# A helical minibinder against a competence protein

The target is a competence protein, or possibly one domain of it.

Target sequence: MAGEESAPRLAELFPDSVVAGELLRSRGWTVAVAESCTGGLLGAALTAVPGSSVYVLGGVIAYDNAVKEHLLGVDARLLEQQGAVSEDVAAAMARGAQERLGADVGLGITGVAGPGAEGGKPAGLVFVAITSPGGGRVVRLEGDRGRDRNRANAVVAALRLVVEAP

Starting binder: NIIQALIEEVIAIYAEVDKVQSPVEEIKFKTEDSEDPDSEENKEIIEIAEEILKELYEIKKTLQQMLHILRQLQQ

Predicted starting complex, target first:
Amino acid sequence: MAGEESAPRLAELFPDSVVAGELLRSRGWTVAVAESCTGGLLGAALTAVPGSSVYVLGGVIAYDNAVKEHLLGVDARLLEQQGAVSEDVAAAMARGAQERLGADVGLGITGVAGPGAEGGKPAGLVFVAITSPGGGRVVRLEGDRGRDRNRANAVVAALRLVVEAP
Amino acid sequence: NIIQALIEEVIAIYAEVDKVQSPVEEIKFKTEDSEDPDSEENKEIIEIAEEILKELYEIKKTLQQMLHILRQLQQ
Repeated sequence: MAGEESAPRLAELFPDSVVAGELLRSRGWTVAVAESCTGGLLGAALTAVPGSSVYVLGGVIAYDNAVKEHLLGVDARLLEQQGAVSEDVAAAMARGAQERLGADVGLGITGVAGPGAEGGKPAGLVFVAITSPGGGRVVRLEGDRGRDRNRANAVVAALRLVVEAP
Repeated sequence: NIIQALIEEVIAIYAEVDKVQSPVEEIKFKTEDSEDPDSEENKEIIEIAEEILKELYEIKKTLQQMLHILRQLQQ
């Protein structure tokens, strides 16, 4: 029967994934991810693109601070002093993913998806970091749009950082 | 190689579309989160933002199709 609506594809929900993949392929770059509040959604978005195994190496779902420290090498003092939801921790997560998995590009996401605040920080506060041969950058997202949308917006921000990489 | 350079240029254009899209998304969000999102003025602002976002999405789809074509030329 023609005309039946198929289930949404992840690449349609995250169209920047296709373009991020094209940039990675054009540069010969590999990518590794470190995710907290997004719980693997960034990795899912990147791997939704057929052929993405050429550039996606893998990642760490660092939901707990101990995982950020032990698997990604995030400094315990940084976690203690600034908390997990901070610009410097996001940058350290991106660097940790890059270094530990041996990727050209590392992406790091840490934030509060909600509902409600965590550790005195409001839902919707998310830091998204990239490290690449072209340099590093961190963006800050604010405003609580609900748990699922906060997580999705963080993934979009990470993909845009790849697309914009110098 | 000229195909590779063209791919990079199309990706750069795609990134420029994001620079327009982000502020429009922010306007929509702040208006929806305002004290009176259902006022006539605020409903109109949300509708305009949605129309602009729709057009930006179509531009992005066109740029993706151009990348697909360029990749095929490399084969």

The structures and binding effects described here may be plausible, but all are computed and none is measured.

## The surface around target Val19 and Glu22

The first mutant swaps binder Ile11 to Ala and Glu26 to Asp, both on helix 1. Ile11 rests against target Val19, Glu22 and Leu23, while Glu26 forms a salt bridge with target Arg145. If the binder takes on both swaps, its predicted engagement with the target is severely impaired, so the starting design remains the current lead. No reliable bound arrangement emerges. Alanine probably leaves a hydrophobic patch uncovered, though this pair alone cannot assign the blame.

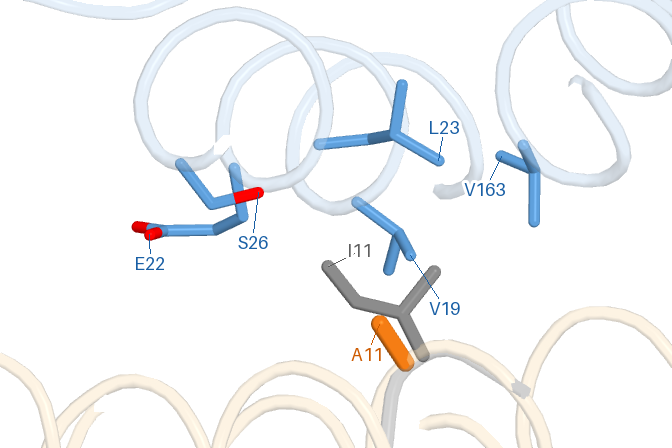
Binder Ile11 to Ala, laid onto the earlier pose near target Val19, Glu22 and Leu23, with the old side chain gray, the new one orange and target residues blue. Each close-up shows one of several predicted models, with close polar atoms joined by dashes; the discussion ignores those that don't recur across predictions.

Binder Glu26 to Asp comes up again, now with Arg71 to His on helix 2. Arg71 pairs with target Glu22 but also lies near the like charge of target Arg25. With these swaps applied, predicted binding is roughly maintained, and neither is kept. Asp26 still reaches target Arg145, and His71 gives up the salt bridge to lean on target Arg25. The shorter acid seems tolerable, which points to Ala11 as the earlier problem.

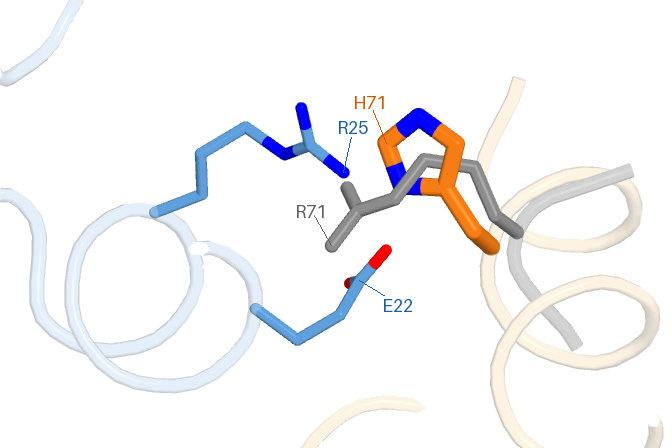
Binder Arg71 to His, beside target Glu22 and Arg25.

The next mutant combines binder Ile11 to Val, at the hydrophobic patch, with Glu25 to Asp, shortening a helix 1 acid that pairs with target Arg160. Against the current lead, this is a predicted regression. Val11 keeps target Val19 and Leu23 and trades Glu22 for Val163, while binder Arg71 settles against target Glu22. Asp25 finds no lasting partner. Each side chain is a carbon smaller, and either loss of reach could be responsible.

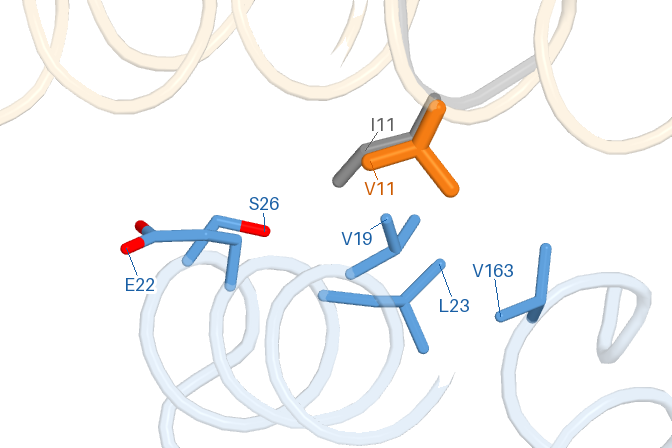
Binder Ile11 to Val, among target Val19, Glu22, Leu23 and Val163.

Binder Gln21 to Trp and Leu67 to His alter both helices. Gln21 only grazes target Arg160, whereas Leu67, on helix 2, covers target Val19 and Glu22. If the binder takes these on, its engagement is expected to suffer badly. The model cannot place this mutant with confidence. A polar ring may be a poor substitute for leucine against valine, but the bulk of tryptophan could also contribute.

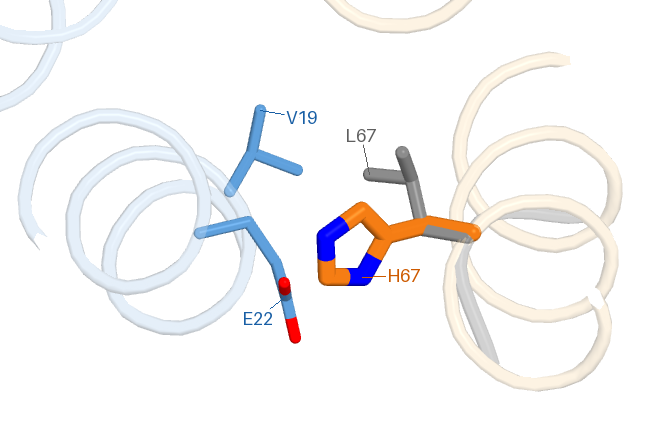
Binder Leu67 to His, laid onto the earlier pose beside target Val19 and Glu22.

## Polar contacts at target Arg160, Ser26 and Asp16

Binder Gln21 to Tyr changes that glancing contact with target Arg160 on its own. With it applied, computed binding is about the same, and the swap is not retained. Tyr21 also just brushes the arginine, and binder Asp18 is no longer close to target Glu164. There appears to be room for a ring here, but little for it to do.

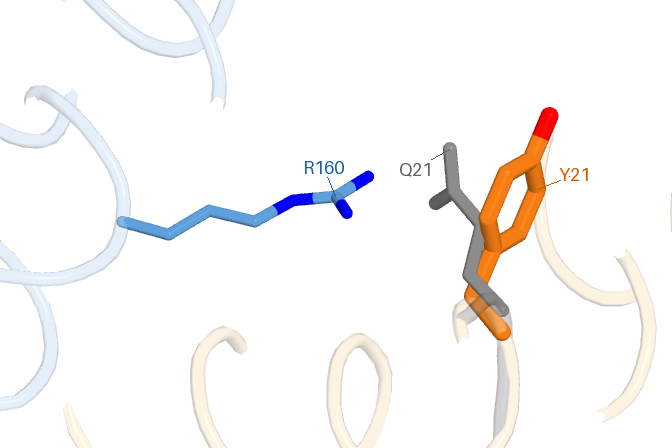
Binder Gln21 to Tyr, near target Arg160.

Near the start of helix 1, binder Gln4 to Asn shortens an amide that lies against target Ser26. The prediction is an improvement, and this mutant becomes the current lead. Asn4 keeps the contact and adds a hydrogen bond to the serine's backbone. The shorter side chain presumably puts its amide at a better distance, with less flexibility to lose on binding.

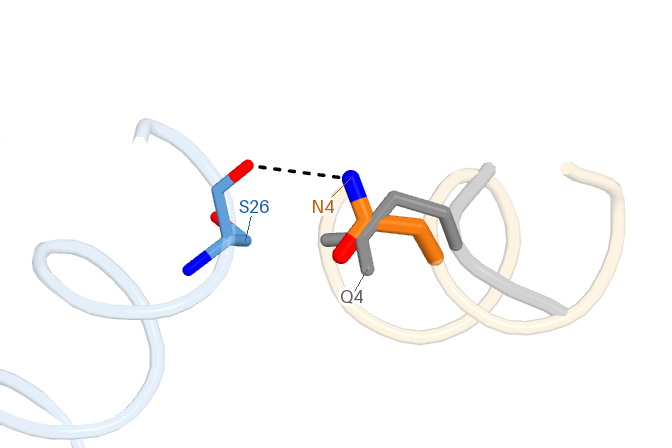
Binder Gln4 to Asn, beside target Ser26.

The following mutant carries binder Tyr14 to Phe and Gln64 to Ile. Tyr14, on helix 1, hydrogen-bonds to target Asp16 and lies against both it and Val19. Gln64, on helix 2, hydrogen-bonds to the backbone of target Pro15. With both applied, predicted binding is greatly reduced, and the pair is dropped. There is no trustworthy pose to inspect. Neither new side chain can make the old hydrogen bond, which may matter, but their effects cannot be separated.

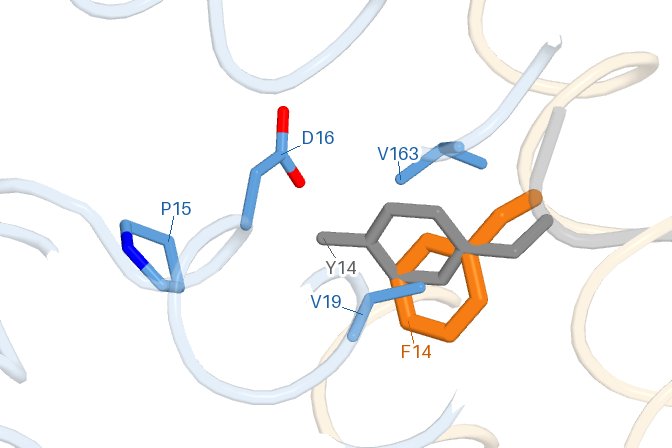
Binder Tyr14 to Phe, with target Pro15, Asp16, Val19 and Val163.

Binder Asp18 to Asn arrives with Gln65 to Met. Asp18, on helix 1, forms a salt bridge with target Arg160 but sits close to the negative charge of target Asp16. Gln65, on helix 2, has no consistent target contact. Relative to the current lead, modelled binding improves, and both swaps are carried forward. Asn18 still lies against the arginine, while Met65 stays out of the interface. Relief of charge repulsion plausibly outweighs the lost salt bridge, although an indirect contribution from methionine cannot be excluded.

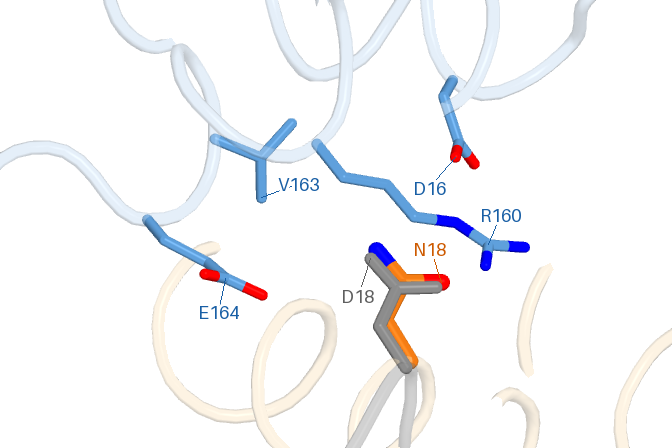
Binder Asp18 to Asn, among target Asp16, Arg160, Val163 and Glu164.

On helix 2, binder Lys60 to Arg alters a residue that pairs with target Asp16 while lying near target Arg160. If the binder takes on this swap, its predicted engagement is impaired, so lysine stays. Arg60 has the same salt bridge and the same like-charged neighbour, and the contacts do not explain the loss.

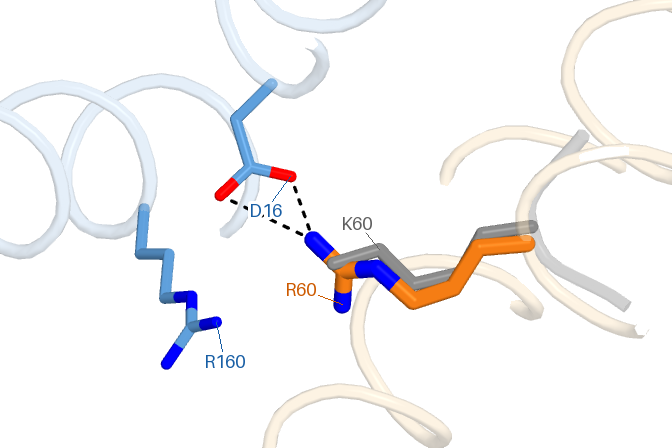
Binder Lys60 to Arg, with target Asp16 and Arg160.

## Along the face of helix 1

Binder Ala15 to Phe puts a ring where a methyl group skims target Val163 and Glu164. With it applied, binding is predicted to fall sharply. Phe15 lies against target Glu164, and binder Gln64 picks up target Val18. These added contacts bring no net benefit, perhaps because a large hydrophobic ring fits poorly beside an acid where the helix passes close to the target.

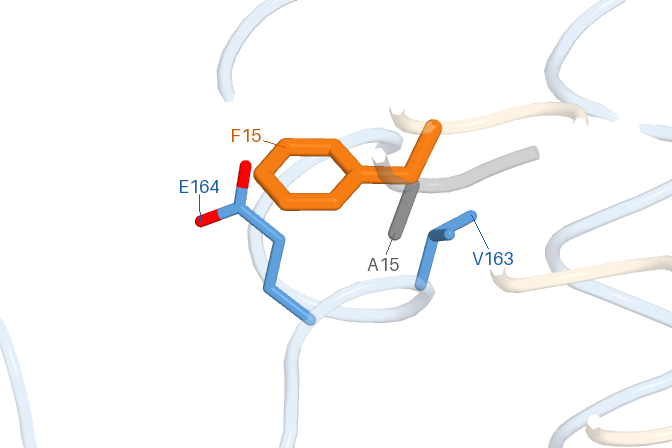
Binder Ala15 to Phe, beside target Val163 and Glu164.

Binder Glu8 to Val and Phe29 to Lys lie toward opposite ends of the helix. Glu8 hydrogen-bonds to target Ser26 and pairs with target Arg27, while Phe29 rests on target Arg145. The computed result is a step back from the current lead. Val8 hardly reaches the serine. Lys29 keeps the arginine contact and bonds to the backbone of target Glu142.

Elsewhere, binder Asn4 loses target Ser26, binder Glu32 replaces Glu26 as the partner of target Arg145, and binder Ala15 settles against target Val163 and Glu164. The weakened polar network around target Ser26 is a likely cost, though neither swap is isolated.

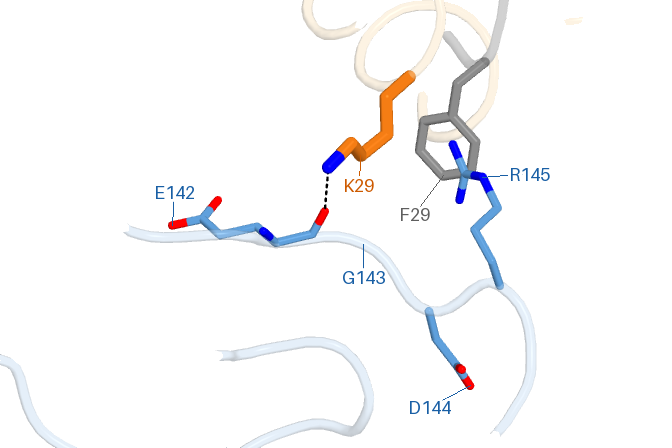
Binder Phe29 to Lys, alongside target Glu142, Gly143, Asp144 and Arg145.

Binder Tyr14 to Ala and Ala15 to Val change adjacent residues, the first engaging target Asp16 and Val19, the second skirting target Val163 and Glu164. If the binder adopts both, its engagement is expected to be much weaker. Ala14 retains only the Val19 contact, and Val15 meets target Val163. Binder Gln64 gains target Val18, but binder Asn4 and Glu26 lose target Ser26 and Arg145, respectively. Losses so far apart suggest that redistributing bulk in the middle disturbs how the whole helix sits.

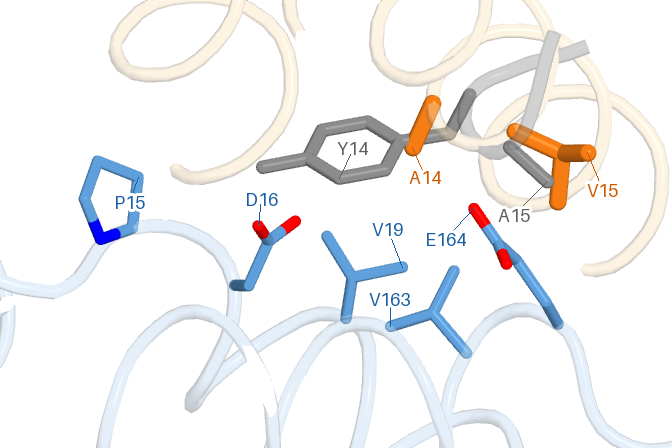
Binder Tyr14 to Ala and Ala15 to Val, with target Asp16, Val19, Val163 and Glu164.

## Both helices across target Val19 and Arg160

Binder Gln21 to Glu is paired with Gln64 to Ile. In the current lead both glutamines make only marginal contact, Gln21 with target Arg160 and Gln64 with target Pro15, Val18 and Val19. This mutant registers as a predicted improvement and becomes the current lead. Glu21 forms a salt bridge with target Arg160, binder Asn18 gains a hydrogen bond to the same arginine, and Ile64 nestles against target Val19.

Both swaps make chemical sense, and neither can take sole credit. Isoleucine at 64 is evidently acceptable in this background, which casts some suspicion on Phe14 in their earlier pairing.

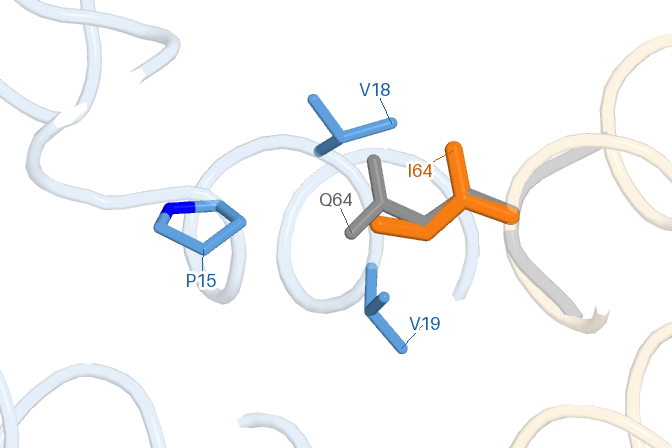
Binder Gln64 to Ile, near target Pro15, Val18 and Val19.

Next come binder Glu21 to Asp, shortening the new partner of target Arg160, and Leu67 to Tyr, over target Val19 and Glu22. With these applied, modelled binding is greatly reduced, and no dependable pose is found. Both mutants that put a polar ring at 67 fare this way, suggesting a preference for leucine, but both also change position 21.

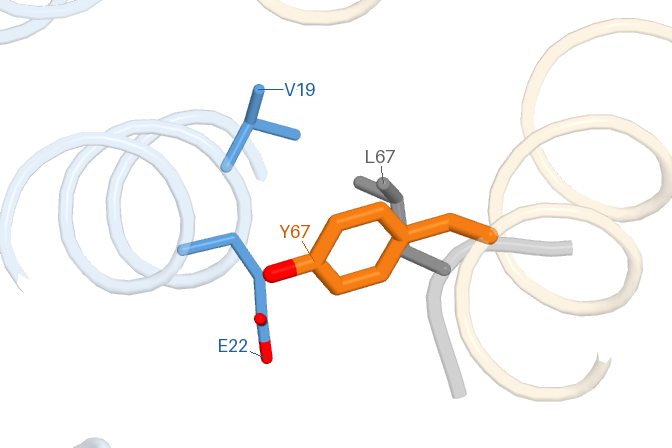
Binder Leu67 to Tyr, laid onto the earlier pose next to target Val19 and Glu22.

Binder Ile11 to Leu and Tyr14 to Leu change residues that share target Val19, with Ile11 also touching target Glu22 and Leu23, and Tyr14 bonding to target Asp16. Set against the current lead, this is a large predicted regression. The binder has no convincing placement. Hydrophobicity alone seems insufficient: leucine branches differently from isoleucine and offers neither the ring nor the hydroxyl of tyrosine.

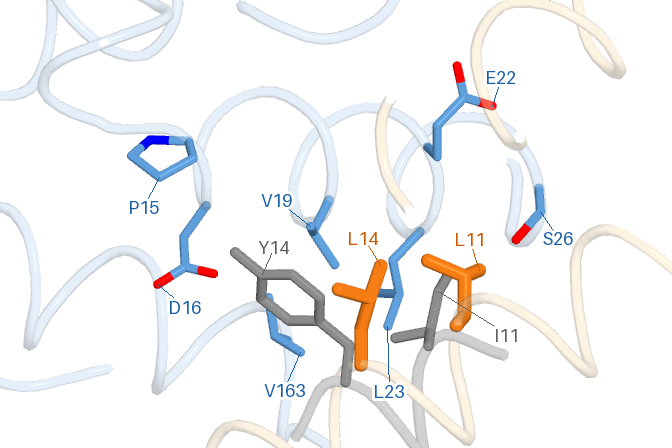
Binder Ile11 to Leu and Tyr14 to Leu, with target Asp16, Val19, Glu22 and Leu23.

Binder Glu8 to Lys reverses the charge beside target Ser26 and Arg27, while Ile11 to Thr puts a hydroxyl in the side chain facing target Val19, Glu22 and Leu23. If the binder takes on both, its computed engagement is heavily impaired. The pose shifts, leaving Lys8 without a stable partner and Thr11 against target Glu164.

Binder Tyr14 leaves target Val19 for Arg160 and Val163, binder Tyr57 meets target Pro15, and binder Asn4 loses target Ser26. Repulsion from target Arg27 and a poorer hydrophobic fit could each encourage the slide.

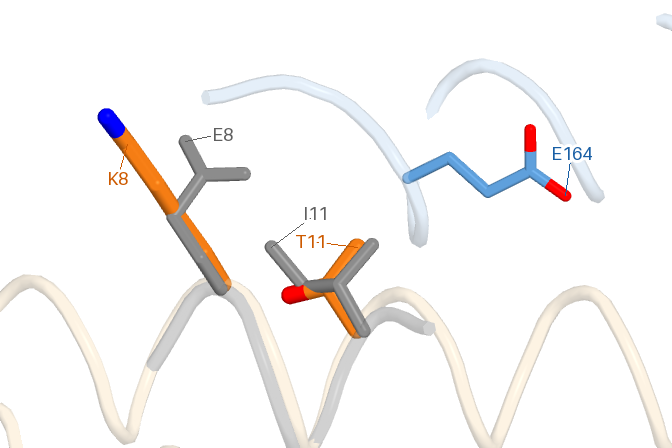
Binder Ile11 to Thr and Glu8 to Lys, with the old binder laid onto the new pose and target Glu164 drawn.

Binder Tyr14 to Phe returns with Ala15 to Ser, removing the hydroxyl that bonds to target Asp16 and adding one at the fringe of target Val163 and Glu164. With these applied, predicted binding is reduced. Phe14 still lies against target Asp16 and Val19, Ser15 remains marginal, and binder Asn18 now hydrogen-bonds to target Asp16. The missing tyrosine bond is a reasonable explanation, though serine's weaker helix preference may contribute.

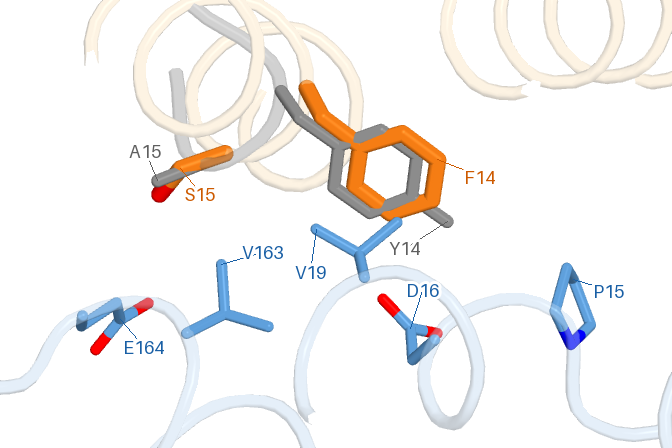
Binder Tyr14 to Phe and Ala15 to Ser, among target Asp16, Val19, Val163 and Glu164.

Binder Ser22 to Met replaces a small helix 1 residue that hydrogen-bonds to target Arg160. The prediction puts this mutant far behind the current lead, and it is not kept. The binder adopts a different pose in which Met22 has no persistent target contact. Methionine cannot replace the hydroxyl's bond and may be too long to fit beside the arginine.

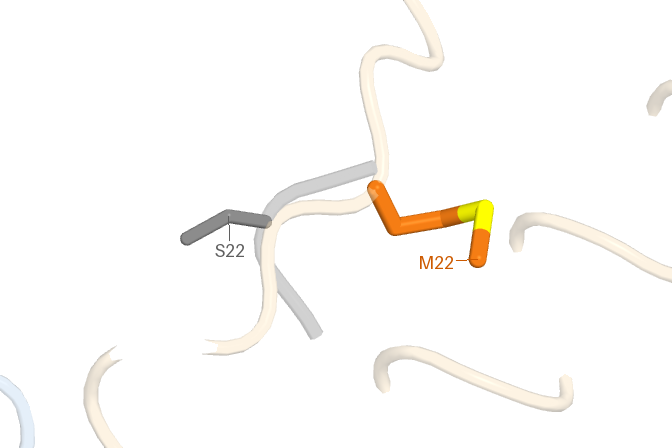
Binder Ser22 to Met, with the old binder laid onto the new pose and no target residue near enough to draw.

## The whole interface

The best design carries Gln4 to Asn, Asp18 to Asn, Gln21 to Glu, Gln64 to Ile and Gln65 to Met. It is predicted to bind far better than the start, and its interface is modelled with confidence.

Final binder: NIINALIEEVIAIYAEVNKVESPVEEIKFKTEDSEDPDSEENKEIIEIAEEILKELYEIKKTLIMMLHILRQLQQ

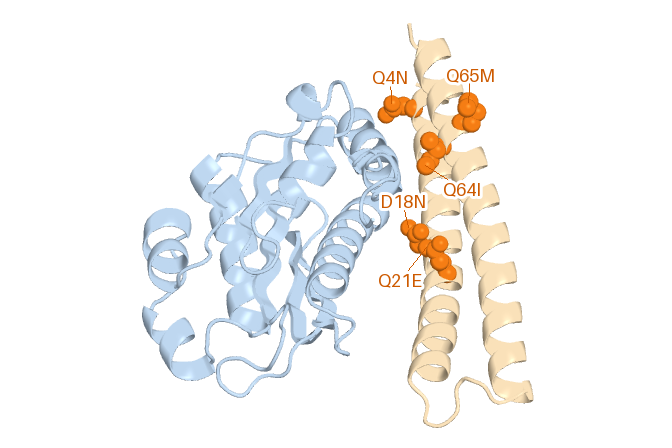
The final complex, with the target pale blue, the binder pale orange and the side chains that differ from the start as orange spheres.

The predictions favor a closely fitted hydrophobic centre around target Val19, built from binder Ile11, Tyr14 and Leu67 and joined by Ile64. Shape appears to matter, with isoleucine preferred at 11, leucine at 67, and at 14 a ring whose hydroxyl reaches target Asp16. Every mutant altering 11, 14 or 67 loses ground, although each carries a second swap.

Around target Arg160, they favor a neutral amide at binder position 18, a glutamate at 21 and a small hydrogen-bonding serine at 22. Negative charge seems most useful where it reaches the arginine without approaching target Asp16, which is better served by lysine than by arginine at binder position 60. Toward the edges, binder Asn4 and Glu8 hold the target's Ser26 and Arg27 region, while an acid at binder position 26 and Phe29 meet target Arg145. Binder position 71 looks more forgiving.

The predictions argue against bulky side chains at binder positions 15 and 22 and, less directly, against polar rings at 67, smaller or differently branched residues at 11, and giving up the acid at 8 or the tyrosine at 14.